The binder covers a surface of the HicB-like antitoxin domain-containing protein where strands, their connecting loops and neighboring helices present a mix of charged and nonpolar side chains. All structures and binding verdicts here come from computation, not experiment.

Target sequence: MRRQLTAIIEKEDDGYVSFCPEYDIASQGDTVEEAHKNLQEALELFFETASPQEIQSRYHGEIYITRMDVAFG

Starting antibody Fv: VH: QVQLVQSGAEVKKPGASVKVSCKASGYTSTSDSIHWVRQAPGQGLEWMGRIKLNDGNTKYAPRLQDRVTMTRDTSTSTVYMELSSLRSEDTAVYYCARLVNYFFFYWGQGTTVTVSS VL: DVVMTQSPLSLPVTLGQPASISCKSSQSLRPLAQSAFLNWFQQRPGQSPRRLIYWNSSLDSGVPDRFSGSGSGTDFTLKISRVEAEDVGVYYCMQDLLGRLTFGQGTRLEIK

Structure prediction before any mutation:
Amino acid sequence: MRRQLTAIIEKEDDGYVSFCPEYDIASQGDTVEEAHKNLQEALELFFETASPQEIQSRYHGEIYITRMDVAFG
Amino acid sequence: QVQLVQSGAEVKKPGASVKVSCKASGYTSTSDSIHWVRQAPGQGLEWMGRIKLNDGNTKYAPRLQDRVTMTRDTSTSTVYMELSSLRSEDTAVYYCARLVNYFFFYWGQGTTVTVSS
Amino acid sequence: DVVMTQSPLSLPVTLGQPASISCKSSQSLRPLAQSAFLNWFQQRPGQSPRRLIYWNSSLDSGVPDRFSGSGSGTDFTLKISRVEAEDVGVYYCMQDLLGRLTFGQGTRLEIK
Repeated sequence: MRRQLTAIIEKEDDGYVSFCPEYDIASQGDTVEEAHKNLQEALELFFETASPQEIQSRYHGEIYITRMDVAFG
Repeated sequence: QVQLVQSGAEVKKPGASVKVSCKASGYTSTSDSIHWVRQAPGQGLEWMGRIKLNDGNTKYAPRLQDRVTMTRDTSTSTVYMELSSLRSEDTAVYYCARLVNYFFFYWGQGTTVTVSS
Repeated sequence: DVVMTQSPLSLPVTLGQPASISCKSSQSLRPLAQSAFLNWFQQRPGQSPRRLIYWNSSLDSGVPDRFSGSGSGTDFTLKISRVEAEDVGVYYCMQDLLGRLTFGQGTRLEIK
């Protein structure tokens, strides 16, 4: 089974945190590419090992990501 | 199956050094790291540092960075933790622990290091 | 530097009753998914630590479902719905963000 999931990657100190909001699973790395790859591997392993009940209970559907223009001083 | 096997117990005098080994069978990922965590008698867990298995990159706890060195031998899948200038308060069980892609966490059996005059 | 603070440090519990352990992180780290780096460990007497919970709420393999983790932001909780004799030991929360492990002080669970 294949799914398209969201990866949100944020610089933190001297590394990067990667986060999948659909399942509340995170990973990290020294580069954006490493953090992305590590998150993908974490998600693949999660689907391989987690129970159907955990997979269903973690799922957050209908996630929207957008950009907004905000006026400020 | 991931397995971490550590070297045996050691008795050292103050001022000496100790080098504990951790053999990490099943090494397969560039994101893997070996962490070292120690536990003094009756005390909690103290992180000492970690070494990445793919490139040997290290990060040490600030309180120990002047005395701790971590190395790897890729031909034997073994990492080493060396602590110098030993004091009696360094008496502890020393654990290696493996993170695979920041997801799995496995502990070695522990190595008792006793520092006494 | 992140500090993890557990309470209580000593937890006597009657067999079959629930137990609850609190872990609070310092306010120094605010990553998008800070709770996803929160883990719980159990250490039985004379043994290496064993992971119970990772990603704040996911049970590790072979861990009984009477254990659960929850929380968000800086406040996290480990619960045992019905304490059994085999649950005696010390429990640690741990944050593993960016290759650095930060442990709480530990909570000693005992049967009274």

Residues are numbered sequentially along each chain. Antibody residues are marked heavy-chain or light-chain, and unmarked ones belong to the target. Each trial is compared with the incumbent, the best design so far.

## Trial 1

What does light-chain R30S do in CDR-L1?

Prediction: It comes out ahead and becomes the incumbent. The arginine has no stable partner, whereas serine hydrogen-bonds to E12. Light-chain P31 and the backbone of light-chain L32 also reach E12, suggesting that serine helps the loop settle against this strand.

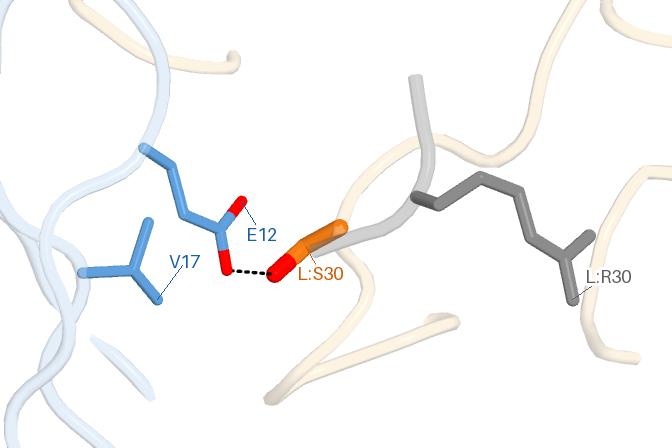
Light-chain R30S near E12 and V17, with the old side chain gray (overlaid on the new pose), the new one orange and target residues blue. In every panel, a dashed line is a polar contact in that particular model; the text goes by what most predictions agree on, which may be fewer bonds.

## Trial 2

How does heavy-chain S31Q fare alongside light-chain S30R?

Prediction: The pair falls behind. The two serines hydrogen-bond to N38 and E12, respectively, but the variant cannot be placed reliably, so its contacts are unknown. Undoing the previous mutation plausibly contributes.

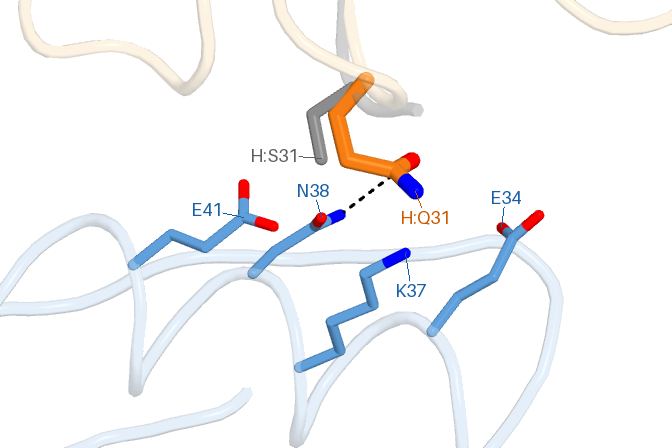
Heavy-chain S31Q near E34, K37, N38 and E41.

## Trial 3

What follows from heavy-chain S29Y/K52N?

Prediction: Binding is less likely, by the model. The serine only grazes E41, while the lysine forms salt bridges with D30 and E34. Neutral asparagine cannot replace that charge, though without a trustworthy structure the tyrosine's bulk is also a suspect.

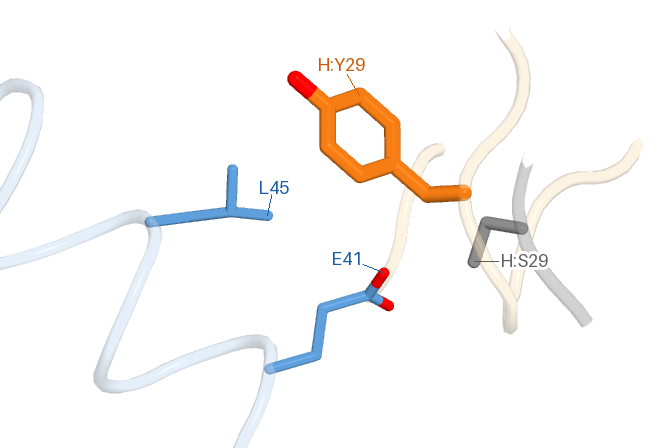
Heavy-chain S29Y near E41 and L45.

## Trial 4

Does heavy-chain T30Q/F104I shift the balance?

Prediction: The variant stays about level and is set aside. Glutamine, like threonine, only brushes E34 and K37. Isoleucine rests against L45 as phenylalanine does, so this nonpolar contact seems not to need a ring.

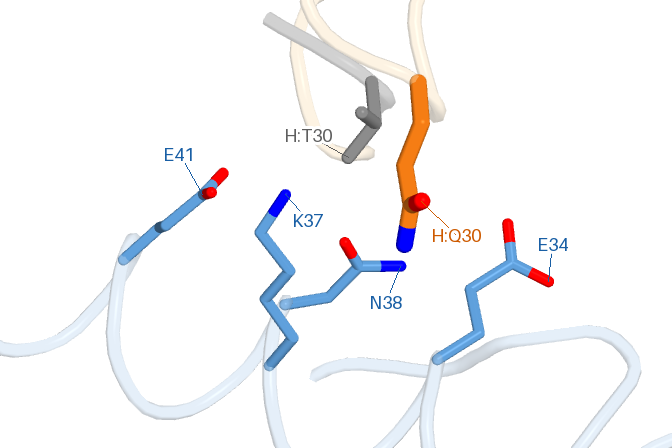
Heavy-chain T30Q near E34, K37, N38 and E41.

## Trial 5

What happens when light-chain S30W/S58Y introduces two aromatic rings?

Prediction: The design comes out behind. Tryptophan lies against V17 and F19 and bonds to E10 in place of E12. Tyrosine leans on E54 without the serine's hydrogen bonds to E54 and R58. The added packing apparently does not repay the lost polar contacts.

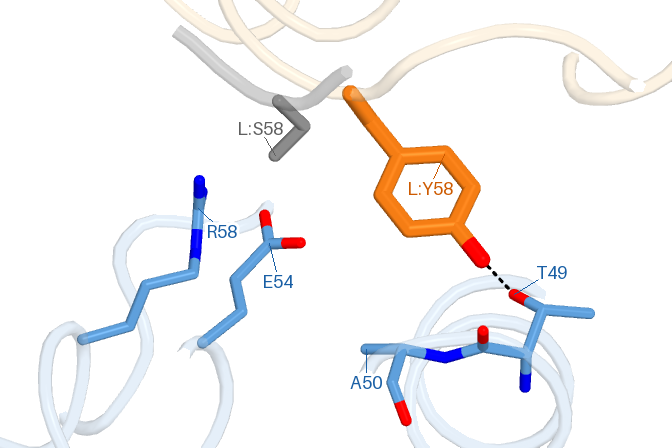
Light-chain S58Y near T49, A50, E54 and R58.

## Trial 6

How does light-chain A36R compare with the incumbent?

Prediction: They roughly tie, and alanine stays. Alanine scarcely reaches A26, while arginine lies along F19 and A26 and forms a salt bridge with D24. Losses elsewhere, including the contact of light-chain W55 with F46, may cancel the gain.

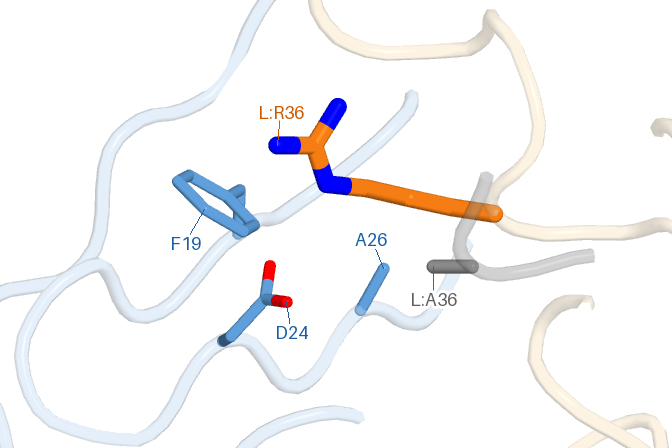
Light-chain A36R near F19, D24 and A26.

## Trial 7

What comes of heavy-chain Y102Q with light-chain S30E?

Prediction: Binding is about as likely as before, and neither is kept. Glutamine gives up the tyrosine's packing against Q28, and glutamate loses the serine's bond to E12. New hydrogen bonds from heavy-chain T30 to N38 and heavy-chain S31 to E41 may compensate.

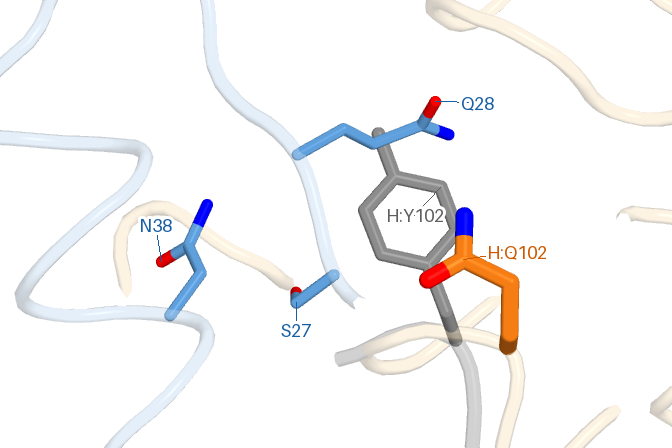
Heavy-chain Y102Q near S27, Q28 and N38.

## Trial 8

Does light-chain L97F matter in CDR-L3?

Prediction: It makes little difference, so leucine remains. Phenylalanine presses against V17, which leucine only skims, but light-chain P31 loses its contact with E12. This looks like an even trade.

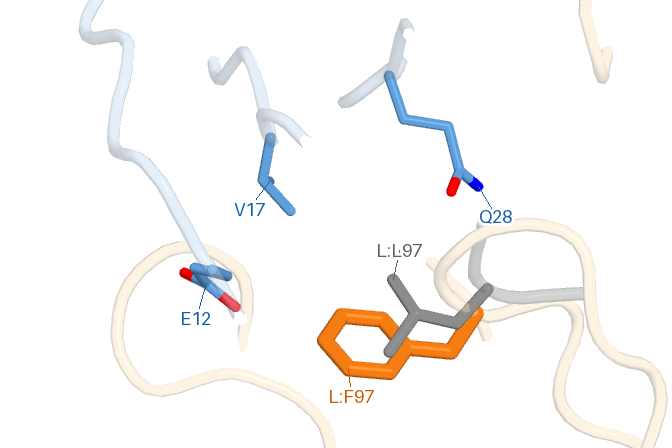
Light-chain L97F near E12, V17 and Q28.

## Trial 9

Where does heavy-chain T30N leave the design?

Prediction: It finishes level and is not adopted. Both polar side chains sit at the fringe of the interface, by E34 and K37. Heavy-chain N101 loses its contacts with N38 at no evident cost.

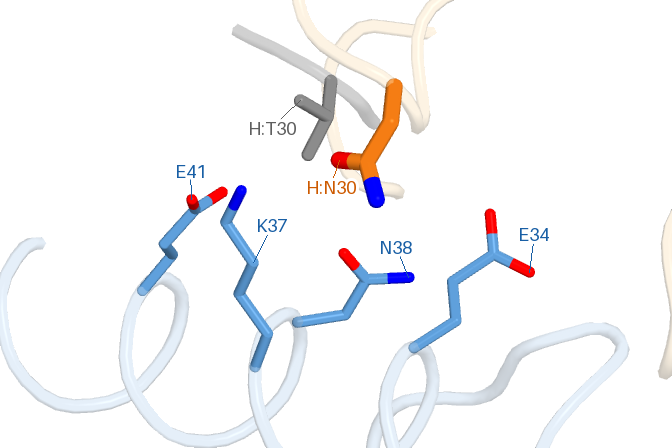
Heavy-chain T30N near E34, K37, N38 and E41.

## Trial 10

What is the effect of light-chain P31H?

Prediction: The result is a draw, and the incumbent holds. Proline's packing against E12 gives way to a hydrogen bond to E10 and a backbone bond to E12. Light-chain L98 meanwhile stops packing against Q28, possibly offsetting them.

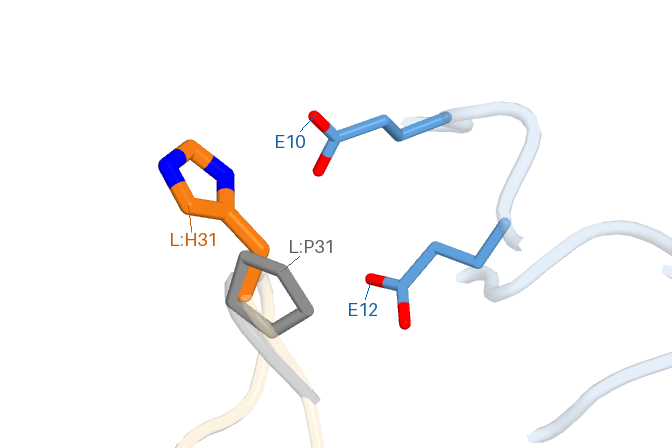
Light-chain P31H near E10 and E12.

## Trial 11

How do heavy-chain S31G and light-chain A36V perform together?

Prediction: They come out behind. Glycine has no hydroxyl to bond with N38, and valine loses even alanine's faint contact with A26. The bonds from light-chain S30 and light-chain L32 to E12 also disappear, so the cost may be spread over both chains.

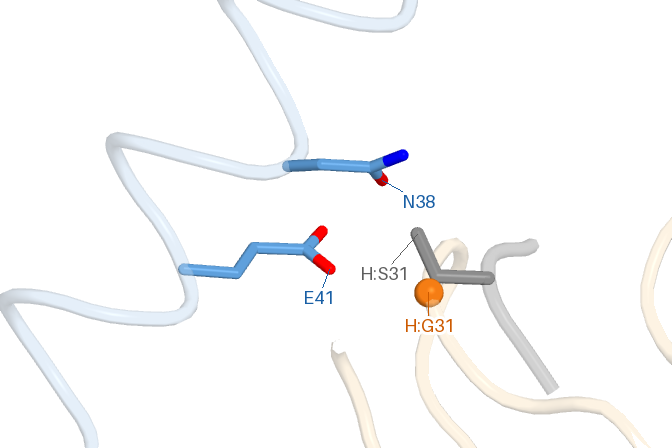
Heavy-chain S31G near N38 and E41.

## Trial 12

What if heavy-chain Y102Q is paired with light-chain P31S?

Prediction: This design is more likely to bind, by the model, and both mutations carry forward. Where proline rests against E12, serine hydrogen-bonds to E10 and E12 and adds a backbone bond to E12. Glutamine sits only loosely by Q28, which tyrosine packs against. The serine's bonds are a tempting explanation, but neither mutation is tested alone.

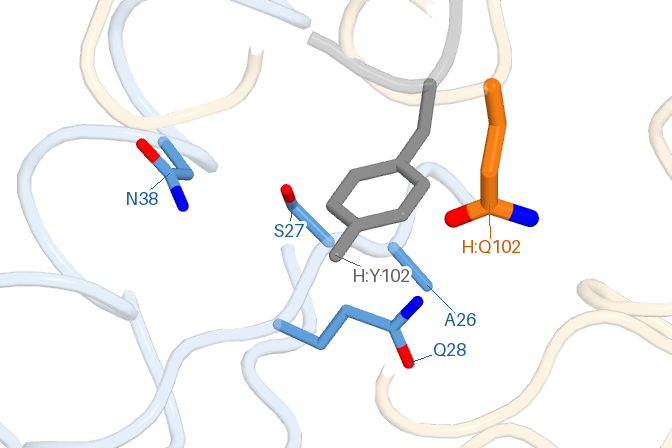
Heavy-chain Y102Q near A26, S27, Q28 and N38.

## Trial 13

What do the two positive charges of light-chain L29R/A36R change?

Prediction: The variant moves ahead and takes over as incumbent. The first arginine turns a glancing contact with E12 into a salt bridge. The second again pairs with D24 and covers F19 and A26. Both suit these acidic strands, but since light-chain A36R alone ties in an earlier background, the gain may depend on its partner or the intervening mutations.

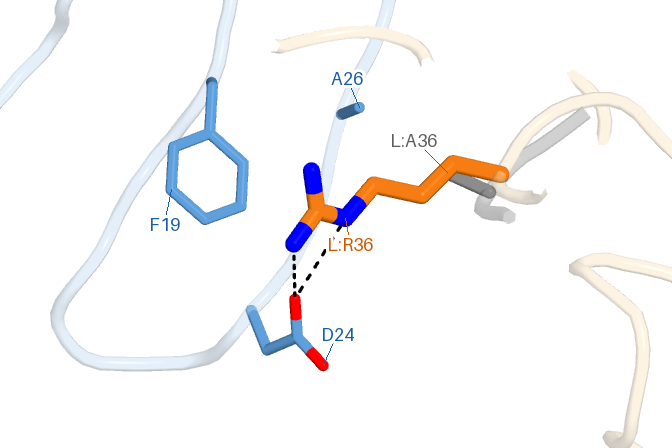
Light-chain A36R near F19, D24 and A26.

## Trial 14

How does the interface respond to heavy-chain F103R with light-chain L32T?

Prediction: The model makes binding less likely. Phenylalanine covers A42, L45 and F46, of which arginine keeps only L45 while bonding to T49. Leucine nestles among I8, I9, E10 and F19, whereas threonine hardly reaches E10. Both shed nonpolar contact, and either could be responsible.

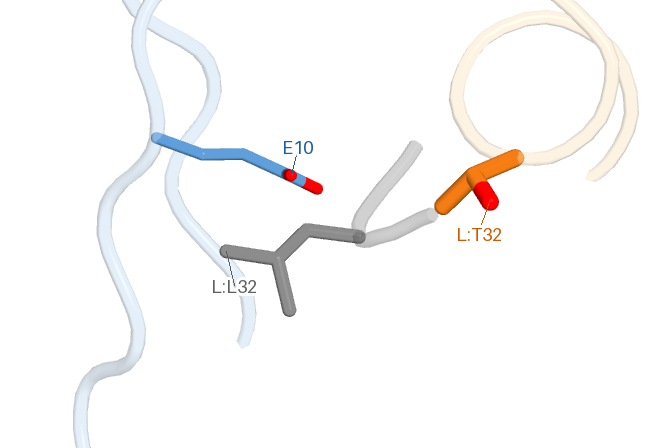
Light-chain L32T near E10, with the old binder overlaid on the new pose.

## Trial 15

Where does heavy-chain K52R/F103Q land?

Prediction: It lands behind the incumbent. Arginine preserves the lysine's salt bridge with D30 but not the one with E34. Glutamine still meets A42 and L45, and bonds to the A42 backbone, yet loses F46. A polar amide probably suits this hydrophobic patch less well, though the missing salt bridge may also count.

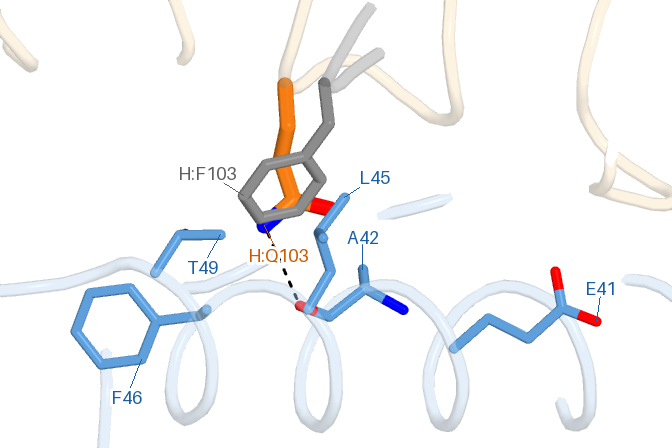
Heavy-chain F103Q near E41, A42, L45, F46 and T49.

## Trial 16

What results from light-chain L32V/F37L?

Prediction: The pair comes out behind. Valine retains only F19 from the leucine's contacts. Phenylalanine spans V17, A26, S27 and Q28, while its replacement reaches just A26. Both new residues are still hydrophobic, which suggests that size and shape matter on these strands.

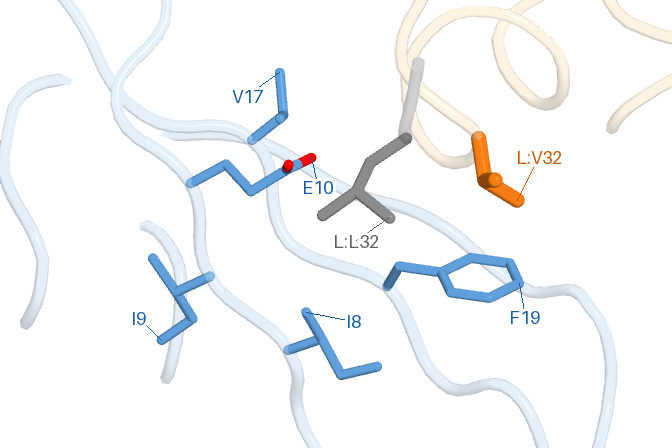
Light-chain L32V near I8, I9, E10, V17 and F19.

## What this target wants

The best design of the series is that of trial 13, carrying heavy-chain Y102Q and light-chain L29R/R30S/P31S/A36R. It comes out far ahead of the start in the prediction, and its interface is modelled with moderate confidence.

Final sequence: VH: QVQLVQSGAEVKKPGASVKVSCKASGYTSTSDSIHWVRQAPGQGLEWMGRIKLNDGNTKYAPRLQDRVTMTRDTSTSTVYMELSSLRSEDTAVYYCARLVNQFFFYWGQGTTVTVSS VL: DVVMTQSPLSLPVTLGQPASISCKSSQSRSSLAQSRFLNWFQQRPGQSPRRLIYWNSSLDSGVPDRFSGSGSGTDFTLKISRVEAEDVGVYYCMQDLLGRLTFGQGTRLEIK

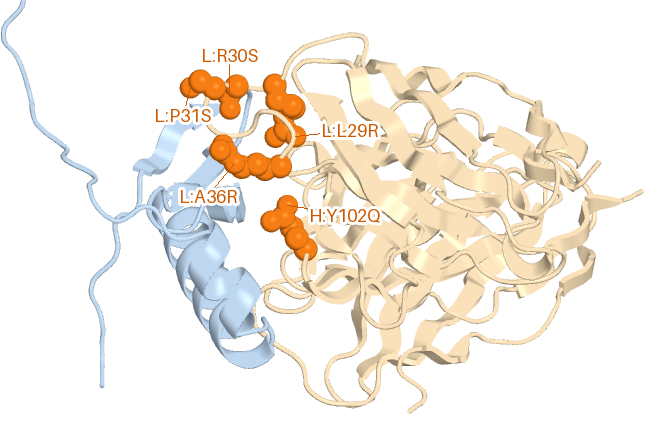
The final complex, with the target pale blue, the binder pale orange and side chains that differ from the start as orange spheres.

The predictions favor positive charges and hydrogen-bond donors facing the target's acidic residues. In CDR-L1, that means arginine at light-chain 29 for E12, small hydroxyl side chains at light-chain 30 and 31 for E12 and E10, and arginine at light-chain 36 for D24. Heavy-chain K52 likewise pairs with D30 and E34.

They also favor large nonpolar side chains over the hydrophobic patches: light-chain L32 against I8, I9 and F19, light-chain F37 across V17 and A26, and heavy-chain F103 on A42, L45 and F46. Most of this evidence comes from paired mutations, so individual contributions are inferred.

Heavy-chain positions 30 and 104 and light-chain position 97 tolerate the similar residues tried. The predictions argue against bulky residues at light-chain 30, against shrinking the main nonpolar anchors or making them polar, and against giving up the salt bridges of heavy-chain K52.